# Tuning a minibinder against a MaoC-like protein

The target is a MaoC-like domain-containing protein from Glutamicibacter, possibly just one domain of it: MTAEDLHAFATQWDPQRFHTDEEFAQQGHFGGIIASGIHSLAIFQRLAVLGAYRHWWVVAGRAMENIQFHAPVRPGMELHGQLEITDIQFKREDRALVTLHGSLGCDGQVLFEVTNAAWIWGRARK

The starting design is a 65-residue minibinder: DIIKSVEIVTDNEKLKEELEKEAKDFGFIDSNKVYINSDQAIRLFLSLREKKDKDFRIRISFRDQ

Predicted starting complex, target first:
Amino acid sequence: MTAEDLHAFATQWDPQRFHTDEEFAQQGHFGGIIASGIHSLAIFQRLAVLGAYRHWWVVAGRAMENIQFHAPVRPGMELHGQLEITDIQFKREDRALVTLHGSLGCDGQVLFEVTNAAWIWGRARK
Amino acid sequence: DIIKSVEIVTDNEKLKEELEKEAKDFGFIDSNKVYINSDQAIRLFLSLREKKDKDFRIRISFRDQ
């Protein structure tokens, strides 16, 4: 993830100066541009889709809860994602509610976390 | 493409041993790391939950490559 990527996203969706103005951000608390929190969520979601959700018959997202921003996402970080399946509740024969704890990390540090719930089709879906 | 691994997370060592033994049917190749698809992760969770023990989680770790 490059500084240009972070700037482009924030300019459109979260144009706070510490996300978009290099000189301002360098003089501020973070000492440089950091990703929007919304962008960190999007990065996590992309990894979660590529690593898990696209392999399931996902009907729809149910919820994203308890979103926490533990540390800034900075340009050049090597990011990795994690999902933990914590519960599966069957509501009918044809679908289940899967509860997951998700996180985004770099070098063993958790940067972002969320509790996700998603509806998944069961075995009989066509 | 994305690199992923799946592991069983629990504080109960006896439970972990039982779960790992059952998980061999789901593609455990190495006792420290398992590479399975996400369908298998759901099936693994359901199979292990039949032991009526909720002291575990199934962790999927991934990164962009």

The site includes a target strand running from H80 to I88 and a helical stretch carrying R46, L47, L50, G51 and H55, followed by W56. The binder's fourth strand pairs with the target strand through backbone hydrogen bonds, while its second helix lies against target W56, I88 and F90.

All structures and binding effects here are computed, not measured, and may be mistaken. Each trial changes the best design so far, called the template, and is compared with it. Changed residues always belong to the binder.

## Trial 1: K4->A and R59->V

Binder K4 hydrogen-bonds to target H55. Binder R59, on the fourth strand, hydrogen-bonds to target Q82 and forms a salt bridge with E84.

The predicted binding outlook is positive, and this design becomes the template. A4 only grazes target G51, while V59 still packs against Q82 and E84. The pose shifts, bringing binder K33, V34 and I36 against target H55 and W56. Valine's preference for strands may outweigh the lost polar bonds, but neither change is tested alone.

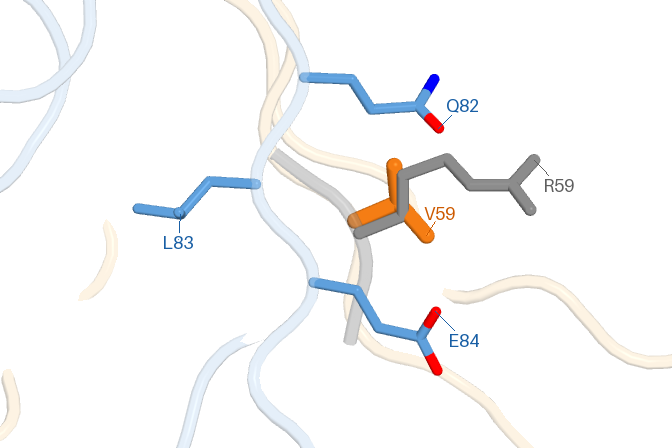
R59->V beside target Q82, L83 and E84, with the old side chain gray, the new one orange and target residues blue. Each close-up shows one of several predicted models, with close polar atoms joined by dashes; the discussion ignores those that don't recur across predictions.

## Trial 2: I58->H, F62->L and R63->N

All three sit on the fourth strand. I58 pairs backbones with target I85, and R63 rests on target H80. F62 pairs with target G81 and lodges its ring among F44, L47, A48, G51 and L83.

Think of this set as a large predicted downgrade. No reliable bound arrangement emerges. Shrinking the ring while disturbing the strand on either side may be too much, though the blame cannot be divided.

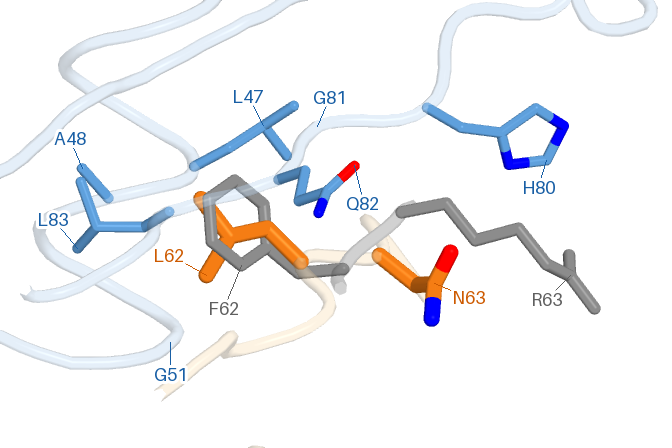
F62->L and R63->N near target L47, A48, H80, G81 and L83.

## Trial 3: F45->Y

F45, on the second helix, lies against target I85, D87 and I88.

If F45->Y is made, binding is predicted to be comparable, so the template stays. Tyrosine keeps those contacts and adds a hydrogen bond to the backbone of target T86, in a shifted pose. The ring probably does the useful work, with the new bond perhaps only repaying the hydroxyl's loss of water.

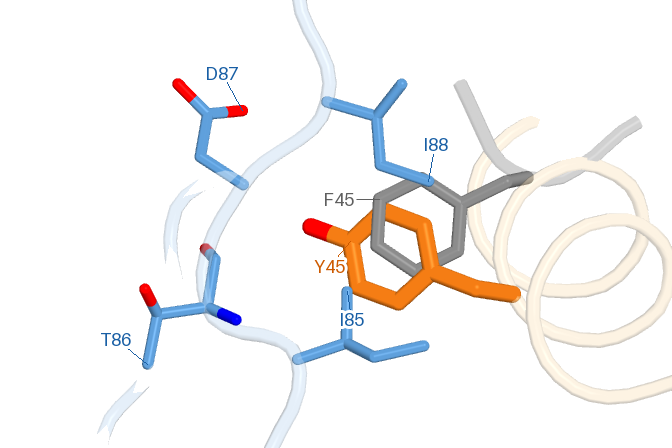
F45->Y beside target I85, T86, D87 and I88.

## Trial 4: I2->E and Y35->W

I2, on the first strand, packs against target L47 and L50. Y35, on the third, only brushes target H55.

Under these changes, predicted affinity moves downward. The pose shifts, and neither new residue holds a steady contact with the target. Glutamate is a poor partner for leucines, which may explain the loss, although the tryptophan could contribute.

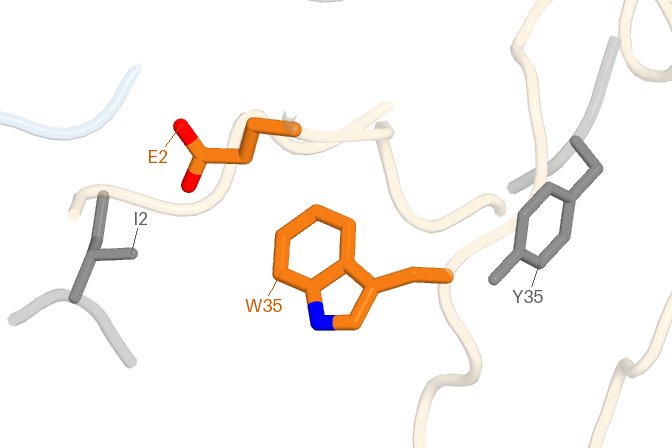
I2->E and Y35->W, with the old binder laid onto the new pose and no target residue close enough to draw.

## Trial 5: R49->P and R57->E

R49, on the second helix, hydrogen-bonds to the backbone of target T86. R57, on the fourth strand, forms a salt bridge with target E84.

Introduced together, these changes impair predicted binding, and the binder's placement becomes uncertain. Either could be responsible: proline disrupts helices and cannot supply arginine's hydrogen bond, while glutamate cannot form a salt bridge with E84.

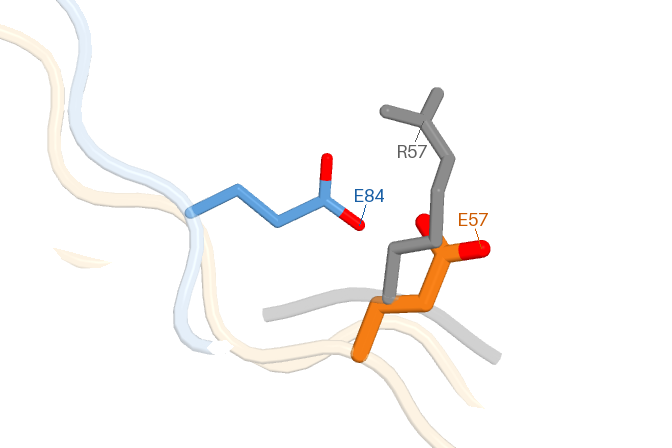
R57->E beside target E84.

## Trial 6: F62->Y

The F62 ring sits between the target's helix and strand, enclosed by L47, A48, G51, L83 and their neighbors.

The computed verdict on F62->Y is destabilizing for binding, and no trustworthy pose is found. The likely reason is that this snug, largely nonpolar pocket has neither room nor a partner for a hydroxyl. The substitution tolerated at binder position 45 meets different surroundings here.

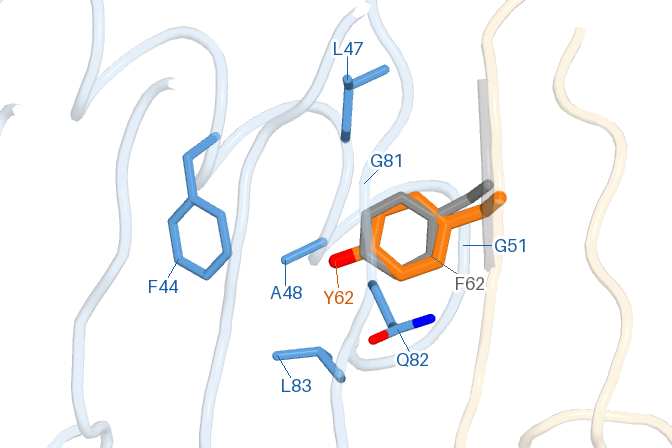
F62->Y among target F44, L47, A48, G51, G81 and L83.

## Trial 7: N37->K

N37, in a binder loop, hydrogen-bonds to the backbone of target H55 and packs against W56 and W57.

The predicted outlook is neutral, and the template stays. K37 makes no lasting target contact, but the pose shifts and binder S38 bonds to the backbones of target G51 and W56. These alternative contacts may make up for the loss.

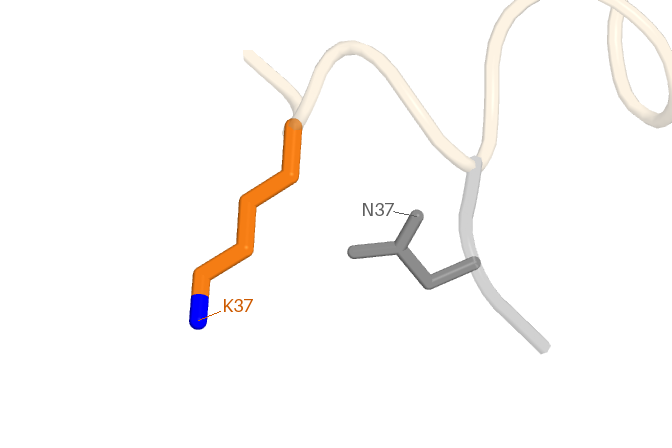
N37->K, with the old binder laid onto the new pose and no target residue near enough to show.

## Trial 8: D64->T

D64, near the end of the fourth strand, forms a salt bridge with target R46.

Think of D64->T as a predicted downgrade. The modelled complex no longer has a dependable arrangement. Threonine is uncharged, so the result suggests that the charge pair helps fasten this end of the strand.

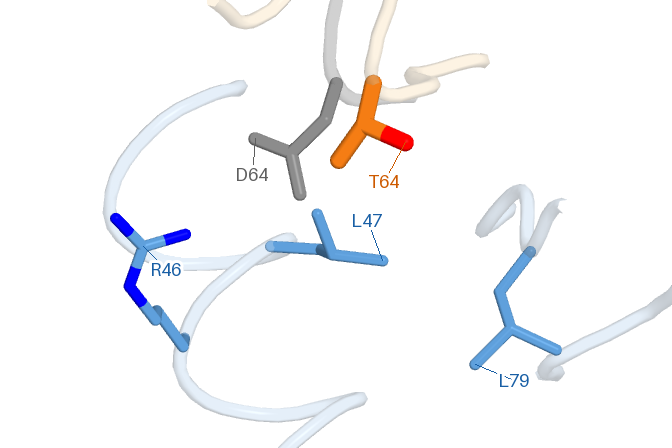
D64->T near target R46, L47 and L79.

## Trial 9: L46->V

Binder L46, on the second helix, makes only glancing contact with target I88.

With L46->V, binding is predicted to be better, and the variant becomes the template. V46 packs against target I88 and F90. The pose shifts, bringing binder S38 and I42 onto target W56 in place of V34 and I36. The shorter side chain may let the helix seat more snugly. A similar shift accompanied trials 3, 4 and 7, so the movement alone does not explain the gain.

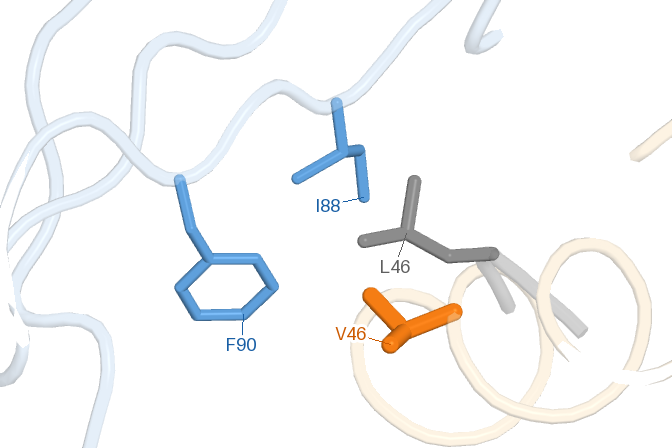
L46->V beside target I88 and F90.

## Trial 10: D39->L, I42->R and I60->Y

On the second helix, D39 skims target H55 and W56, while I42 packs against W56, I88, V98 and I120. On the fourth strand, I60 touches target A52 and W56 and pairs backbones with L83.

Under this set, predicted affinity falls sharply, with no credible docking. Burying arginine among nonpolar groups is costly, and tyrosine may crowd the space at position 60, but these effects are not separated.

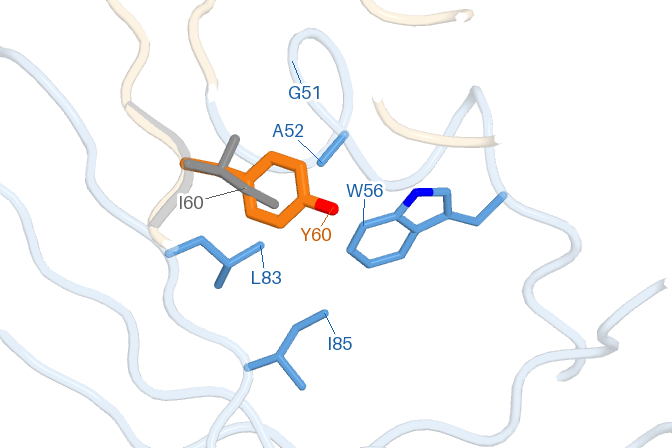
I60->Y among target G51, A52, W56, L83 and I85.

## Trial 11: I42->L, L44->V and D64->E

I42 occupies the nonpolar patch around target W56 and I88. Binder L44, on the same helix, has no steady target contact, and D64 pairs with target R46.

Together these changes improve predicted binding, and all three enter the template. L42 keeps the old contacts and also reaches target I85, V44 stays off the interface, and E64 preserves the salt bridge. Leucine may fit the patch better, or glutamate may reach R46 more comfortably; the credit cannot be assigned.

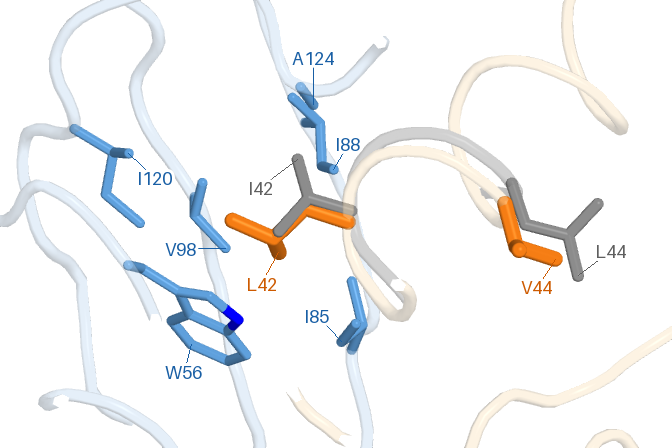
I42->L and L44->V with target W56, I85, I88, V98, I120 and A124.

## Trial 12: R43->Q, F45->M and S61->N

On the second helix, R43 touches target A124, and F45 covers target I85 through I88. S61, on the fourth strand, lightly touches target G81 and Q82.

The computed verdict is strongly destabilizing for binding. N61 gains a hydrogen bond to target Q82, but Q43 loses contact and M45 keeps only I85 and I88. Binder L42 and V46 also come away from target I88. Losing the broad ring may loosen the helix, though the other changes could share responsibility.

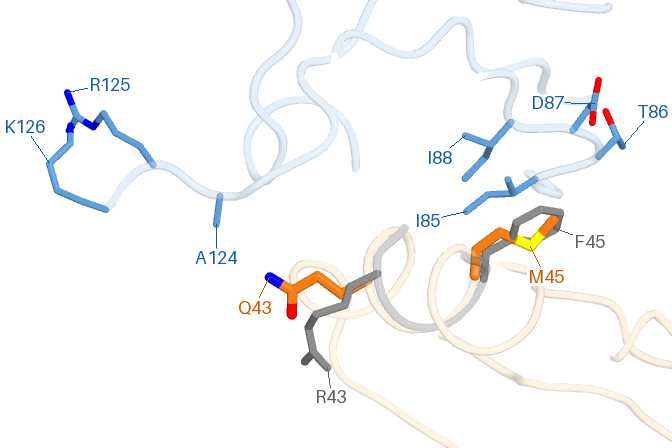
F45->M and R43->Q near target I85 to I88 and A124 to K126.

## Trial 13: S38->V and I58->V

S38, on the second helix, hydrogen-bonds to the backbone of target G51, touches H55 and bonds through its own backbone to W56. I58 packs and pairs with target I85.

The predicted outlook for the pair is neutral, so neither change is kept. V38 trades the G51 bond for packing on target A52, and V58 keeps its contacts with I85. Both changes could be inconsequential, or their effects could cancel.

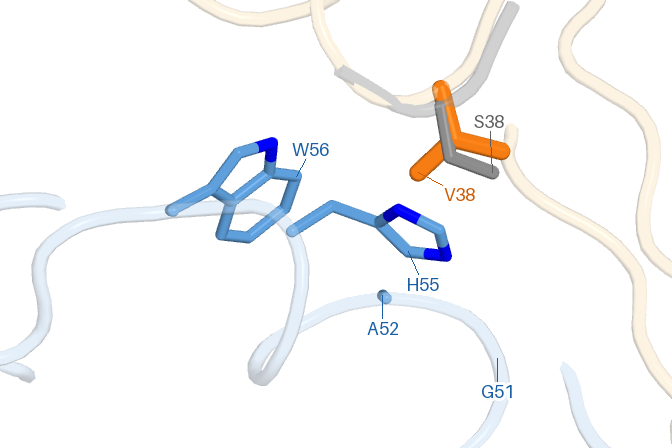
S38->V beside target G51, A52, H55 and W56.

## Trial 14: F45->T

The F45 ring spans target I85, T86, D87 and I88.

Think of F45->T as a major predicted downgrade. The binder finds no convincing position on the target. Threonine is small, polar and poorly suited to helices. Since tyrosine was tolerated, a broad aromatic face is probably what this spot needs.

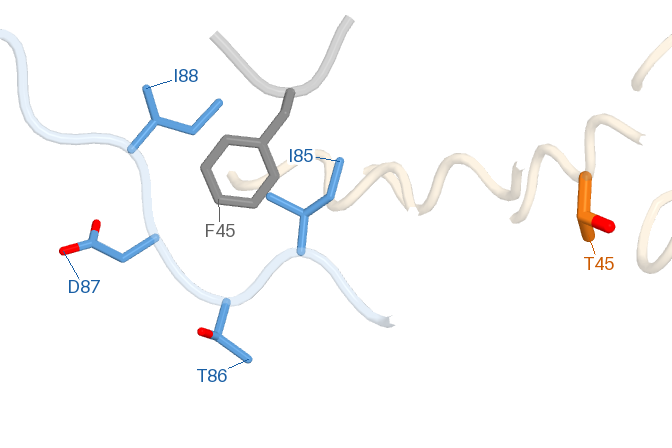
F45->T beside target I85 to I88, with the variant laid onto the earlier design's pose.

## Trial 15: R57->Q

R57 lies along target E84 and forms a salt bridge with it.

If R57->Q is made, binding is predicted to be far poorer, and the pose is left in doubt. Glutamine can hydrogen-bond but carries no charge, which points to the salt bridge as an important anchor.

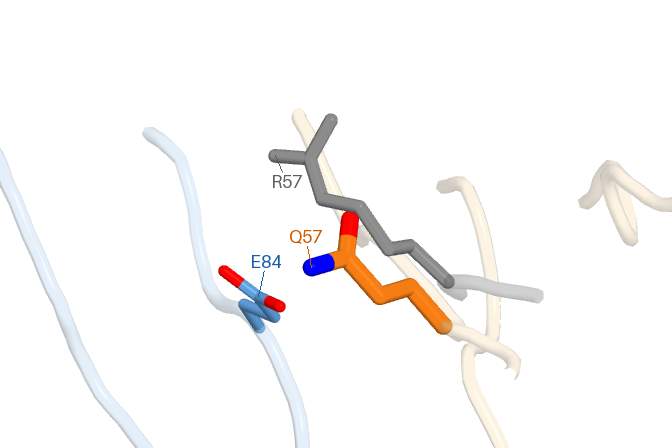
R57->Q beside target E84.

## Trial 16: A4->L, I58->T and F62->L

A4 rests on target G51, I58 packs and pairs with target I85, and F62 fills the pocket between the target's helix and strand.

Under these changes, predicted affinity drops steeply. L4 still touches G51, but T58 loses the backbone bond and only grazes the target strand. L62 stays in the pocket without reaching Q82 or L83. Weakening the strand at two points is a plausible cause, though no change is isolated.

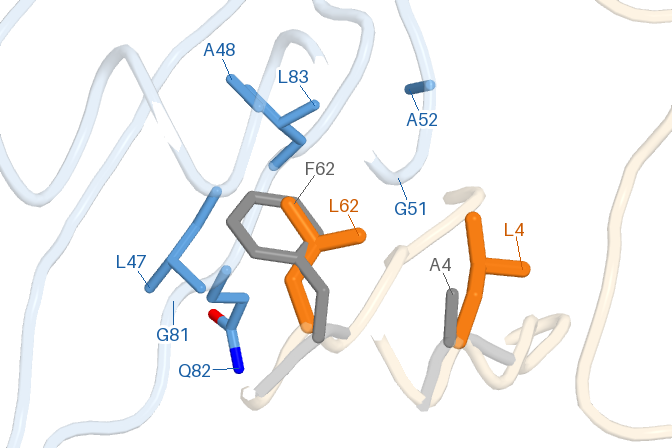
F62->L and A4->L near target L47, A48, G51, G81 and L83.

## Trial 17: R57->S

In the template, R57 supplies the positive charge opposite target E84.

Introduced alone, R57->S impairs predicted binding. S57 still touches and hydrogen-bonds to E84, but binder A4, S38 and L42 each lose some packing. A neutral hydrogen bond seems an incomplete substitute for the salt bridge. The contacts do not clearly explain why glutamine fares even worse.

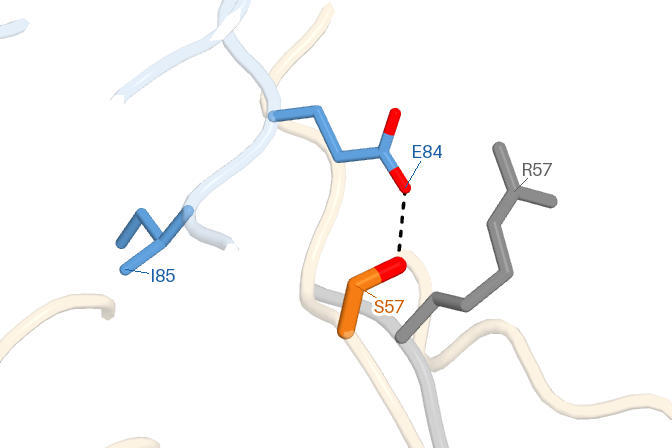
R57->S beside target E84 and I85.

## Trial 18: S38->V

S38 sits against target H55 and W56, with its hydroxyl bonded to the backbone of G51.

The computed verdict is stabilizing for binding, and V38 joins the template. Valine packs against target A52, H55 and W56 and keeps the backbone bond to W56. Nonpolar packing appears to be worth more here than the hydroxyl's bond. This also suggests that I58->V offset the benefit in trial 13.

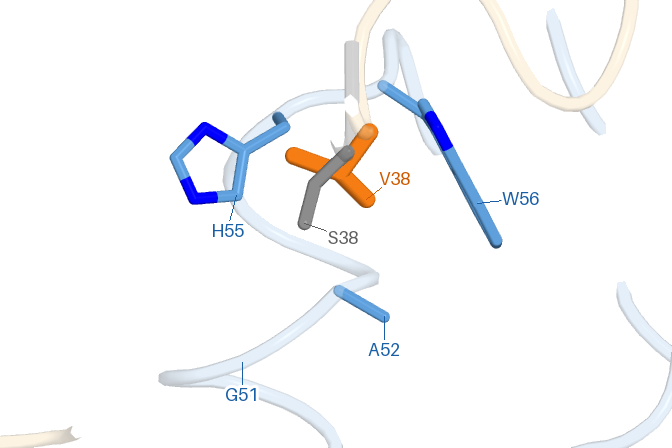
S38->V among target G51, A52, H55 and W56.

## Trial 19: F45->M and R57->L

F45 covers target I85 through I88, and R57 pairs with target E84.

The predicted outlook is strongly negative. M45 loses target T86 and D87, while L57 touches E84 without a salt bridge. Both losses echo earlier trials, suggesting that nonpolar bulk replaces neither the ring nor the charge, though their shares are unknown.

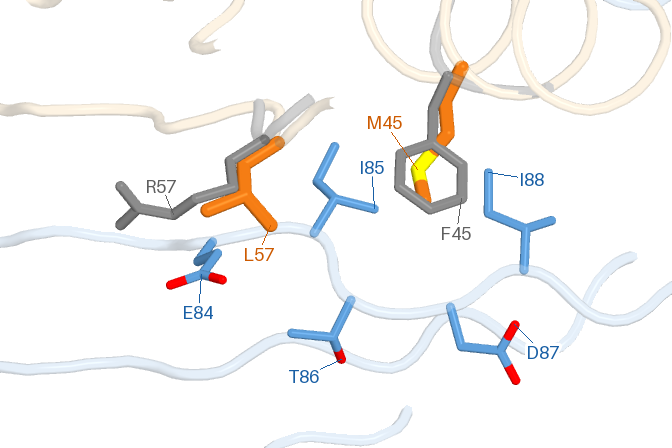
F45->M and R57->L along target E84 to I88.

## What this target wants from a binder

The best design is the template from trial 18, predicted to bind far better than the start and with a confidently modelled interface. It carries K4->A, S38->V, I42->L, L44->V, L46->V, R59->V and D64->E.

Its sequence is: DIIASVEIVTDNEKLKEELEKEAKDFGFIDSNKVYINVDQALRVFVSLREKKDKDFRIVISFREQ

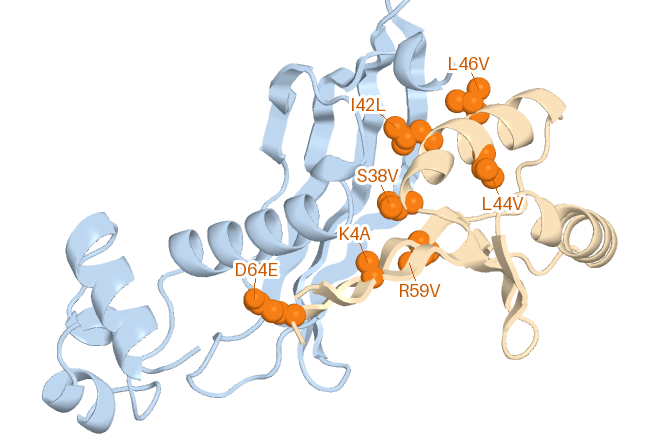
The final complex, with the target pale blue, the binder pale orange and side chains that differ from the start as orange spheres.

The predictions favor a binder strand paired with target G81, L83 and I85 through positions 62, 60 and 58. The best design keeps isoleucine at 58 and 60, with phenylalanine at 62 filling the pocket by target L47. Charge pairs flank this stretch: arginine at 57 for target E84, and an acidic residue at 64 for target R46.

On the binder's helix, the predictions favor an aromatic ring at 45 over target I85 to I88, and aliphatic side chains around it: valine at 38, leucine at 42 and valine at 46, together covering target A52, W56, I88 and F90. Binder I2 adds nonpolar contact with target L50.

They disfavor removing either flanking charge, adding a hydroxyl at 62 or giving up the ring at 45. Charges at 2 or 42, proline at 49, polar residues at 58 and tyrosine at 60 also look risky, although those appear only alongside other changes.